Substitutions in a nanobody against lumazine synthase

The target is 6,7-dimethyl-8-ribityllumazine synthase: MKEIKGNLNAKGVKLVLVVSRFNEFITKQLLEGAVDAYERLGGSKDDLTVVWVPGALEIPLVAKKYAAKEEVDAVVALGCVIRGATYHFEIVANQSASGLMKASLDTGKPIVNGVLTTDTIEQAMERAGTKAGNKGADAVMAAVELAALR

The starting nanobody, numbered sequentially along its chain: EVQLQASGGGLVQAGGSLRLSCAASGRTSNIVIYAWFRQAPGKEREFVTAIQWSNGSTSYTDSVKGRFTISRDNAKNTVYLEMNSLKPEDTAVYYCATNLDIGYGSGLPGDDGFYWGQGTQVTVSS

Predicted starting complex, target first:
């Protein structure tokens, strides 16, 4: 039986973080967790690029643009969408996730979804924490592992 | 196009209480979140609490849990912050802010996706 596993070594991994400004009080925490995880895995800030976009619907286009670059090893999407009163939440949550999946398949590059889509503010804050878990950190760990499989 | 008016600040002794209010006017039908932030002298603005307009769900930063309560009055488009057991470290300018459920990527006026009100000073003396 042949097993192939990526490792969690970010040394030399060129990573792009595409971060939405919408709900920045949460996405800022996701970004902090992502950068911290990347550095703890041996990544250098010199190999890290942060790109700010307005909201989660704008992430897939920019993520695809950077993933298509040969020098980019992986992309992580960071965002936060909290349910409002209208169907708008469903559109943003579903189309952002679908766009990231399509962008990743089209480019053949890891594009990891770190976009929070929650019913409540508390749920989002819980998943962007420093002690109980951070989806931005988890997404970076996945991206580094996937970059190693290339 | 959303205007926010915060009020209710003042000077209070440690252990005391204050109630802040934030009234919204203009285009309020798409508000998703009302939030309170604060900025102490020499510090960055920090999140304090928020309420989700549609369902009343609340969230608090750890340092105010159990002491502060956010509430809403839907008829007046107003949120309140009840601050109890105040400490000197709660001294700050308190800001209310809202975000809206509009368009792709929001097109919001602020860098962080929020409309901001004027601040109100809260000073807690020992």
């Amino acid at each position: 039986m042949k097993e192939i596993k990526g490792n969690l070594n970010a040394k030399g991994v060129k990573l792009v973080l595409v971060v939405s400004r919408f709900n920045e009080f949460i996405t800022k925490q996701l970004l902090e967790g992502a950068v911290d995880a990347y550095e703890r895995l041996g990544g250098s800030k010199d190999d890290l690029t942060v790109v700010w976009v307005p909201g989660a619907l704008e992430i897939p286009l920019v993520a695809k643009k950077y993933a298509a670059k040969e020098e980019v090893d992986a992309v992580v999407a960071l965002g936060c969408v909290i349910r409002g009163a209208t169907y708008h939440f469903e559109i943003v949550a579903n189309q952002s996730a679908s766009g990231l999946m399509k962008a990743s398949l089209d480019t053949g590059k890891p594009i990891v979804n770190g976009v929070l889509t929650t019913d409540t503010i508390e749920q989002a804050m819980e998943r962007a924490g420093t002690k109980a878990g951070n989806k931005g950190a988890d997404a970076v760990m996945a991206a580094v592992e996937l970059a190693a499989l290339r | 196009e959303v205007q926010l008016q915060a009020s209710g600040g003042g000077l209070v002794q440690a252990g005391g209480s204050l109630r802040l209010s934030c009234a919204a006017s203009g285009r309020t039908s798409n508000i998703v979140i009302y939030a309170w932030f604060r900025q102490a002298p020499g510090k960055e603005r920090e999140f304090v609490t928020a309420i989700q307009w549609s369902n009343g769900s609340t969230s608090y930063t750890d340092s105010v849990k159990g002491r502060f309560t956010i509430s809403r009055d839907n008829a007046k488009n107003t949120v309140y912050l009840e601050m109890n057991s105040l400490k000197p470290e709660d001294t700050a300018v308190y800001y209310c802010a809202t975000n809206l459920d509009i368009g792709y990527g929001s097109g919001l006026p602020g860098d962080d996706g929020f409309y901001w009100g004027q601040g109100t000073q809260v000073t807690v003396s020992s």

All structures and binding outcomes here are computed predictions, not measurements.

Q: Step 1 makes Ile51Leu in CDR2, and Asp101Ile and Asp111Glu in CDR3. Ile51 grazes target Ile121, Asp101 hydrogen-bonds to target Thr86 and His88, and Asp111's backbone bonds to target Arg21. True or false: these changes are predicted to favor binding over the starting design, our first incumbent.

A: False; they are predicted to disfavor it strongly. No reliable pose emerges. Isoleucine cannot make aspartate's side-chain hydrogen bonds, a plausible cost, though the other substitutions may contribute.

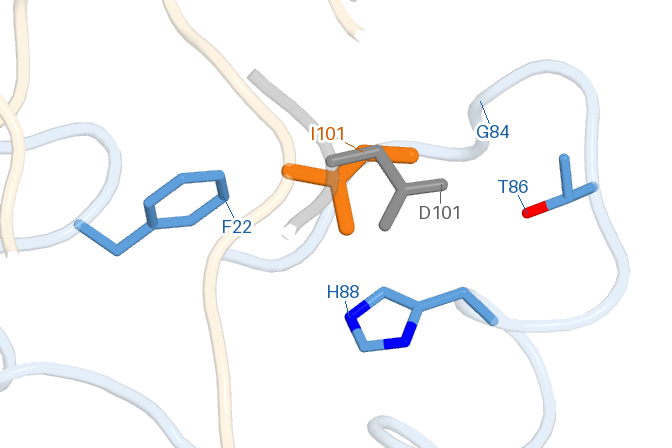
Asp101Ile near target Thr86 and His88, with the old side chain gray, the new one orange and target residues blue. Throughout, dashed lines are the polar contacts of just the one model drawn; some don't hold up in repeat predictions, and the text doesn't count them.

Q: Step 2 makes Val32Gly in CDR1, Gln52His in CDR2 and Asp101Thr. Val32 rests on target Gly84, Gln52 hydrogen-bonds to the backbone of target Arg83, Asp119 and Ile121, and Asp101 holds target Thr86 and His88. Would these be worth keeping?

A: No, predicted binding declines sharply. The variant cannot be placed with confidence. Histidine's ring probably cannot reproduce the amide's bonds, and two other contact points change along with it.

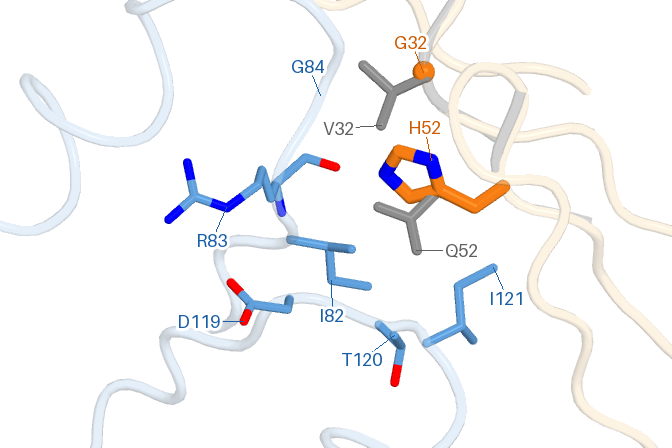
Gln52His and Val32Gly, overlaid on the incumbent's pose, near target Arg83, Gly84, Asp119 and Ile121.

Q: Step 3 makes Ala50Tyr in CDR2, and Ile102Gln and Tyr104Ile in CDR3. Ala50 and Ile102 only brush target Ile121 and His88 respectively, while Tyr104 lies against target Leu57. Would swapping in this variant improve our hit?

A: No, a large predicted setback. With no dependable pose, contacts cannot explain it, although tyrosine may be too bulky for alanine's place.

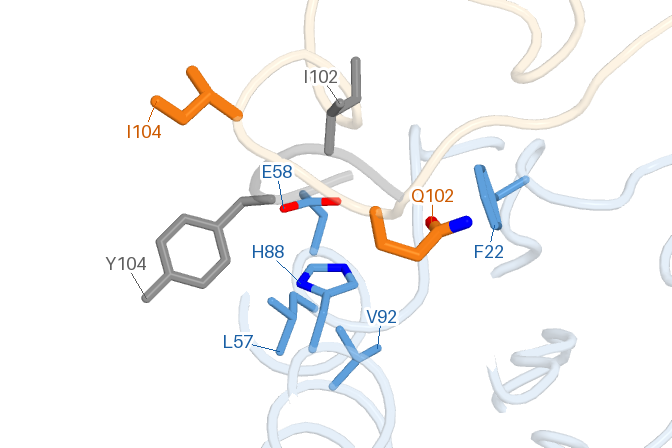
Ile102Gln and Tyr104Ile, overlaid on the incumbent's pose, near target Phe22, Leu57 and His88.

Q: Step 4 pairs Ser54Asn in CDR2 with Asp101Thr. Ser54 sits against target Ala85, and Asp101 bonds to target Thr86 and His88. Is the pair affinity-enhancing, affinity-reducing or affinity-neutral?

A: Affinity-reducing, by prediction. Asn54 gains a hydrogen bond to target Gly84's backbone, but Thr101 loses both of aspartate's bonds and only skims His88. That loss probably outweighs the gain.

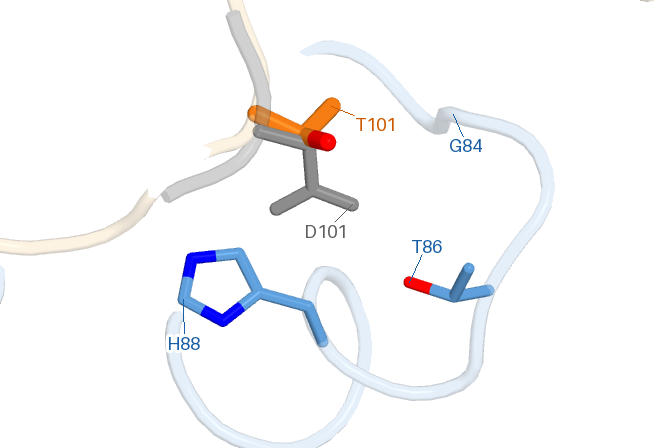
Asp101Thr beside target Gly84, Thr86 and His88.

Q: Step 5 makes Val32Phe, Tyr104Lys and Asp111Tyr. The old residues touch target Gly84, Leu57 and Arg21 respectively, the last through the binder's backbone. How does this rate for binding?

A: Neutral, most likely, in the prediction, so the incumbent stays. Phe32 spreads over target Phe22 and Ile82 through Gly84, Lys104 meets target Phe22, and Tyr111 keeps the backbone bond. However, binder Gln52 loses its bond to target Asp119, and binder Asp101 stops packing against target His88. Gains and losses may cancel.

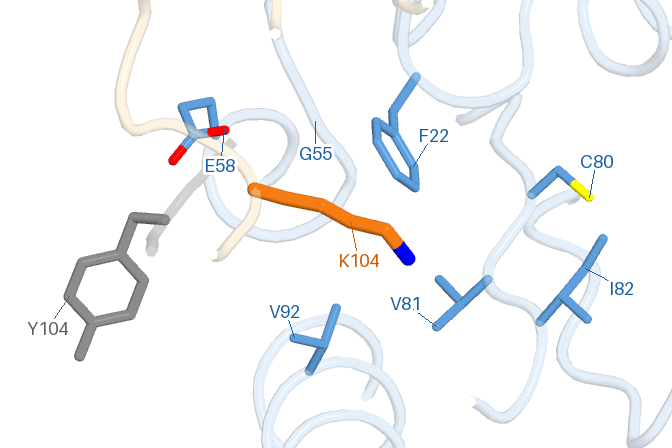
Tyr104Lys near target Phe22, Glu58 and Ile82.

Q: Step 6 pairs Ser54Arg with Leu108Arg in CDR3. Ser54 touches target Ala85, while Leu108 has no consistent target contact. Which is predicted to bind more strongly, variant or incumbent?

A: The variant appears stronger and becomes the incumbent, carrying both arginines forward. Arg54 lies along target Arg83, despite their like charges, and hydrogen-bonds to target Asp119's backbone. Arg108 makes no lasting contact. Arg54's longer reach is the likelier explanation, but neither substitution is tested alone.

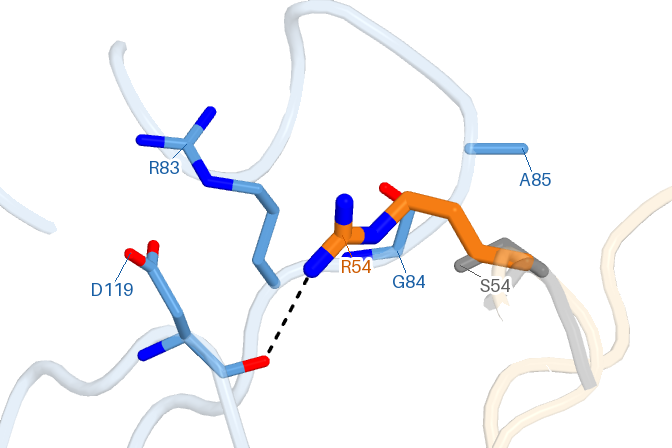
Ser54Arg near target Arg83, Ala85 and Asp119.

Q: Step 7 pairs Arg54Asp with Asp112His in CDR3. Arg54 engages target Arg83 and Asp119, while Asp112 lightly touches target Arg21 through Glu24. True or false: the pair is predicted to favor binding.

A: False; it is predicted to disfavor binding heavily, and no credible pose is found. Aspartate might seem a good partner for target Arg83, but it lacks arginine's reach and cannot donate a side-chain hydrogen bond to the backbone. His112 may share the blame.

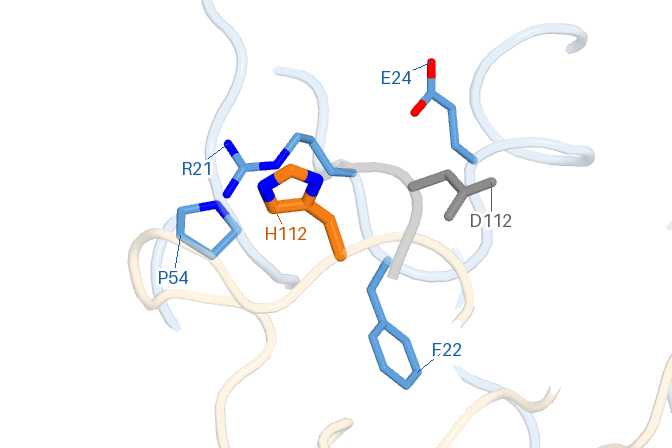
Asp112His, overlaid on the incumbent's pose, near target Arg21, Phe22 and Glu24.

Q: Step 8 pairs Val32Phe with Asp112Glu. Val32 contacts target Gly84, and Asp112 skims target Arg21 through Glu24. If adopted, would these be worth keeping?

A: No, predicted binding falls steeply. Phe32 covers target Ile82 through Gly84, while Glu112 bonds through its backbone to target Glu24 and forms a salt bridge with target Lys28. Yet binder Gln52 loses its bond to target Asp119, and binder Arg54 leaves target Arg83. The new contacts may come at CDR2's expense.

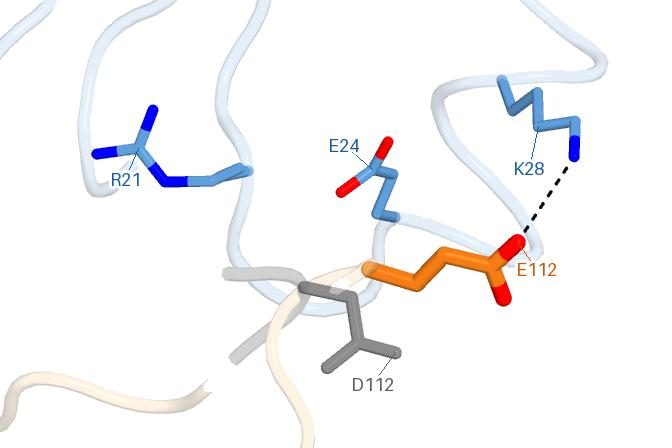
Asp112Glu near target Arg21, Glu24 and Lys28.

Q: Step 9 pairs Ser59Asp in CDR2 with Asp112Asn. Ser59 touches target Ile121 and Met125 and hydrogen-bonds to target Glu122; Asp112 has only glancing contacts. Would this variant improve our hit?

A: No, a major predicted setback. Asp59 keeps only the Met125 contact, plausibly because Glu122 repels it. Asn112 settles against target Glu24 and binder Asp101 gains a bond to target His88, but binder Asp111 loses its backbone bond to target Arg21.

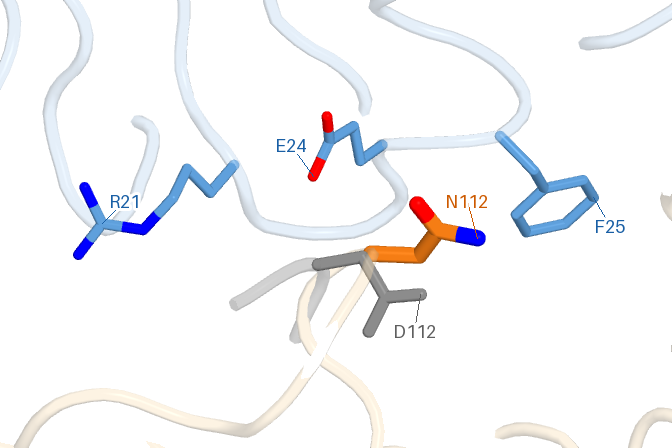
Asp112Asn near target Arg21, Glu24 and Phe25.

Q: Step 10 pairs Ser59Phe with Ile102Gly. Ser59 meets target Ile121, Glu122 and Met125, while Ile102 makes no persistent contact. Do you expect these to enhance affinity, reduce it or leave it alone?

A: They are predicted to enhance it, and both enter the incumbent. Phe59 gives up serine's hydrogen bond but packs against all three helix residues. Gly102's backbone bonds to target His88. Binder Tyr104 gains a bond to target Glu58 and binder Asp111 a salt bridge with target Arg21, though binder Asp112 nears the like charge of target Glu24. Glycine may let CDR3 settle better, but the credit cannot be divided.

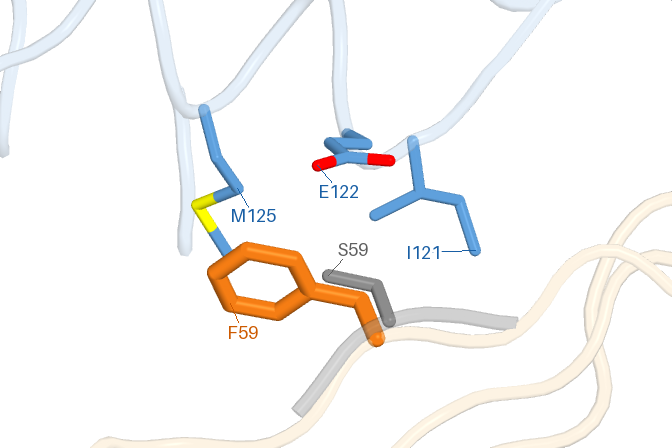
Ser59Phe beside target Ile121, Glu122 and Met125.

Q: Step 11 pairs Phe59Ser with Asp112Ser. Phe59 covers target Ile121, Glu122 and Met125, and Asp112 presses against the similarly charged target Glu24. How would you rate this modification?

A: Harmful to predicted binding, most likely. Ser59 keeps Ile121 and bonds to Glu122, but loses Met125. Ser112 still touches Glu24 and makes a backbone-to-backbone bond with target Asn23. Removing a charge clash is not enough here, and the contacts do not show which substitution is responsible.

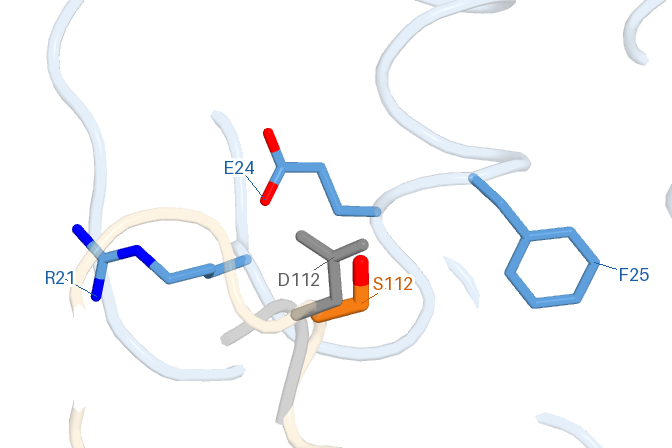
Asp112Ser near target Arg21, Glu24 and Phe25.

Q: Step 12 makes Asn30Ser in CDR1, Phe59Ser, and Asn99Gln in CDR3. Asn30 grazes target Thr86, Phe59 covers target Ile121, Glu122 and Met125, and Asn99 rests on target Phe22 while bonding to target Asn23. Which ranks higher for predicted binding, variant or incumbent?

A: The variant looks stronger, and all three substitutions carry forward. Ser30 has no regular contact, Ser59 touches Ile121 and bonds to Glu122's backbone, and Gln99 keeps asparagine's contacts. Binder Lys65 gains a salt bridge with target Glu122. Binder Asp101 trades packing on target His88 for packing and a backbone bond at target Ala85, while binder Arg54 loses packing on target Gly84 and its bond to target Asp119. A small overall shift may explain the gain. Since Phe59Ser also appears in step 11, its partners seem to matter.

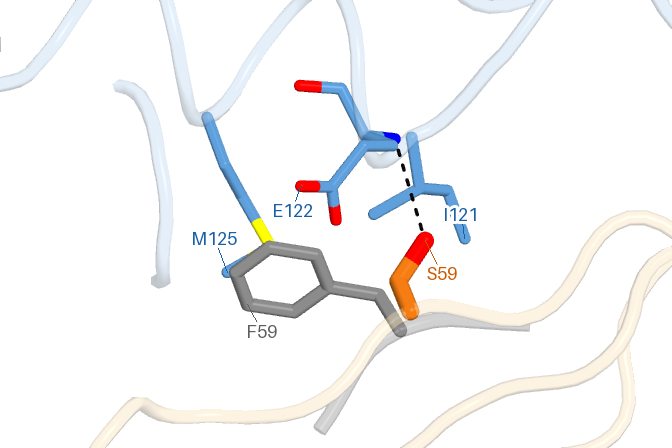
Phe59Ser beside target Ile121, Glu122 and Met125.

Q: Step 13 makes Gln52Asp, Gln99Glu and Gly102Ile. Gln52 bonds to the backbone of target Asp119 and Ile121, Gln99 contacts target Phe22 and Asn23, and Gly102 brushes target His88. True or false: these are predicted to favor binding.

A: False; predicted binding is far weaker, with no trustworthy pose. Two amides become acids that cannot donate hydrogen bonds, one beside the acidic target Asp119. That is a plausible cause, though Ile102 may also contribute.

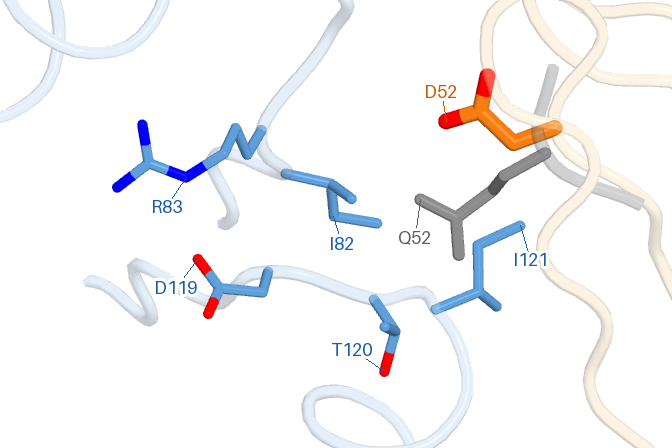
Gln52Asp, overlaid on the incumbent's pose, near target Asp119, Thr120 and Ile121.

Q: Step 14 pairs Val32Trp with Gln52Thr. Val32 touches target Gly84, and Gln52 adds packing against target Thr120 and Ile121 to its backbone bonds. Would these be worth keeping?

A: No, predicted binding drops a long way. Trp32 covers target Ile82 through Gly84, and binder Arg54 shifts from target Arg83's charge toward Ala85. Thr52 loses all stable contact, probably because it is too short to reach.

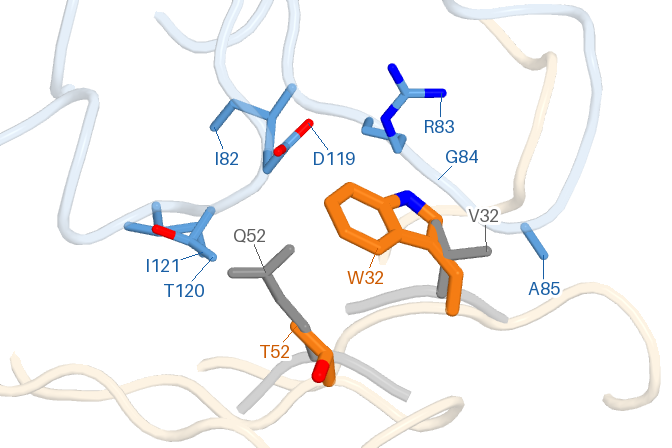
Gln52Thr and Val32Trp near target Arg83, Gly84, Asp119 and Ile121.

Q: Step 15 pairs Gln52Thr with Asn55Leu in CDR2. Gln52 engages target Asp119 through Ile121, while Asn55 just reaches target Thr120. Would swapping in this variant improve our hit?

A: No, a severe predicted setback. Neither new residue holds a contact. Binder Phe47 gains target Ile121, and binder Arg54 moves away from target Arg83's charge. Steps 14 and 15 share Gln52Thr, making it the likeliest cause of both declines.

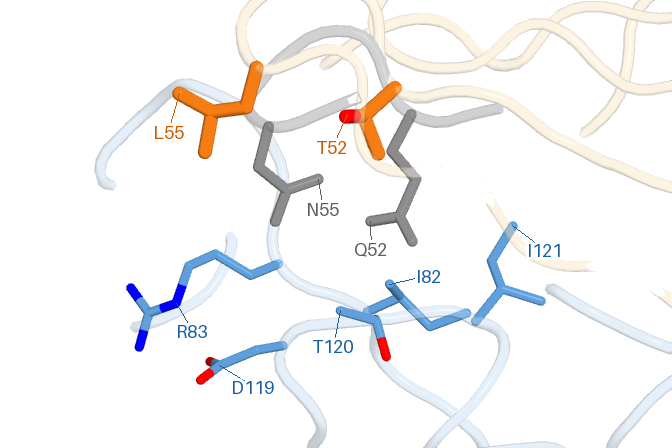
Gln52Thr and Asn55Leu near target Asp119, Thr120 and Ile121.

The best design is the step 12 variant, with a confidently modelled interface and predicted binding far better than the start. It carries Asn30Ser, Ser54Arg, Asn99Gln, Ile102Gly and Leu108Arg: EVQLQASGGGLVQAGGSLRLSCAASGRTSSIVIYAWFRQAPGKEREFVTAIQWRNGSTSYTDSVKGRFTISRDNAKNTVYLEMNSLKPEDTAVYYCATQLDGGYGSGRPGDDGFYWGQGTQVTVSS

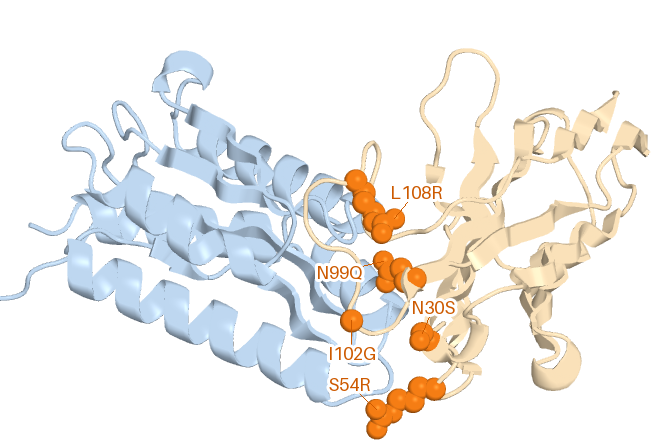
The final complex, with the target pale blue, the binder pale orange and side chains that differ from the start as orange spheres.

The predictions favor polar side chains that reach the target's exposed backbone. Binder Gln52 is the clearest case, bonding to target Asp119 and Ile121; every variant replacing it fares far worse. Binder Asp101 bonds to target Ala85 and Thr86, Arg54 lies along target Arg83 and bonds to Gly84, and Gln99 supplies an amide for target Asn23.

Hydrophobic packing accompanies these bonds: binder Phe37, Phe47 and Phe114 meet target Phe25, Phe47 also meets Met125, and Ile33 meets Ile121, though none of these is varied. Near target Glu122, binder Lys65 provides an opposite charge, and position 59 accepts serine or phenylalanine depending on context.

The predictions argue against acids at binder positions 52, 54, 59 and 99 and against replacing Asp101 or Asp112, while aromatic bulk at 32 adds contacts without any evident gain. Because substitutions always come in groups, these preferences remain inferences.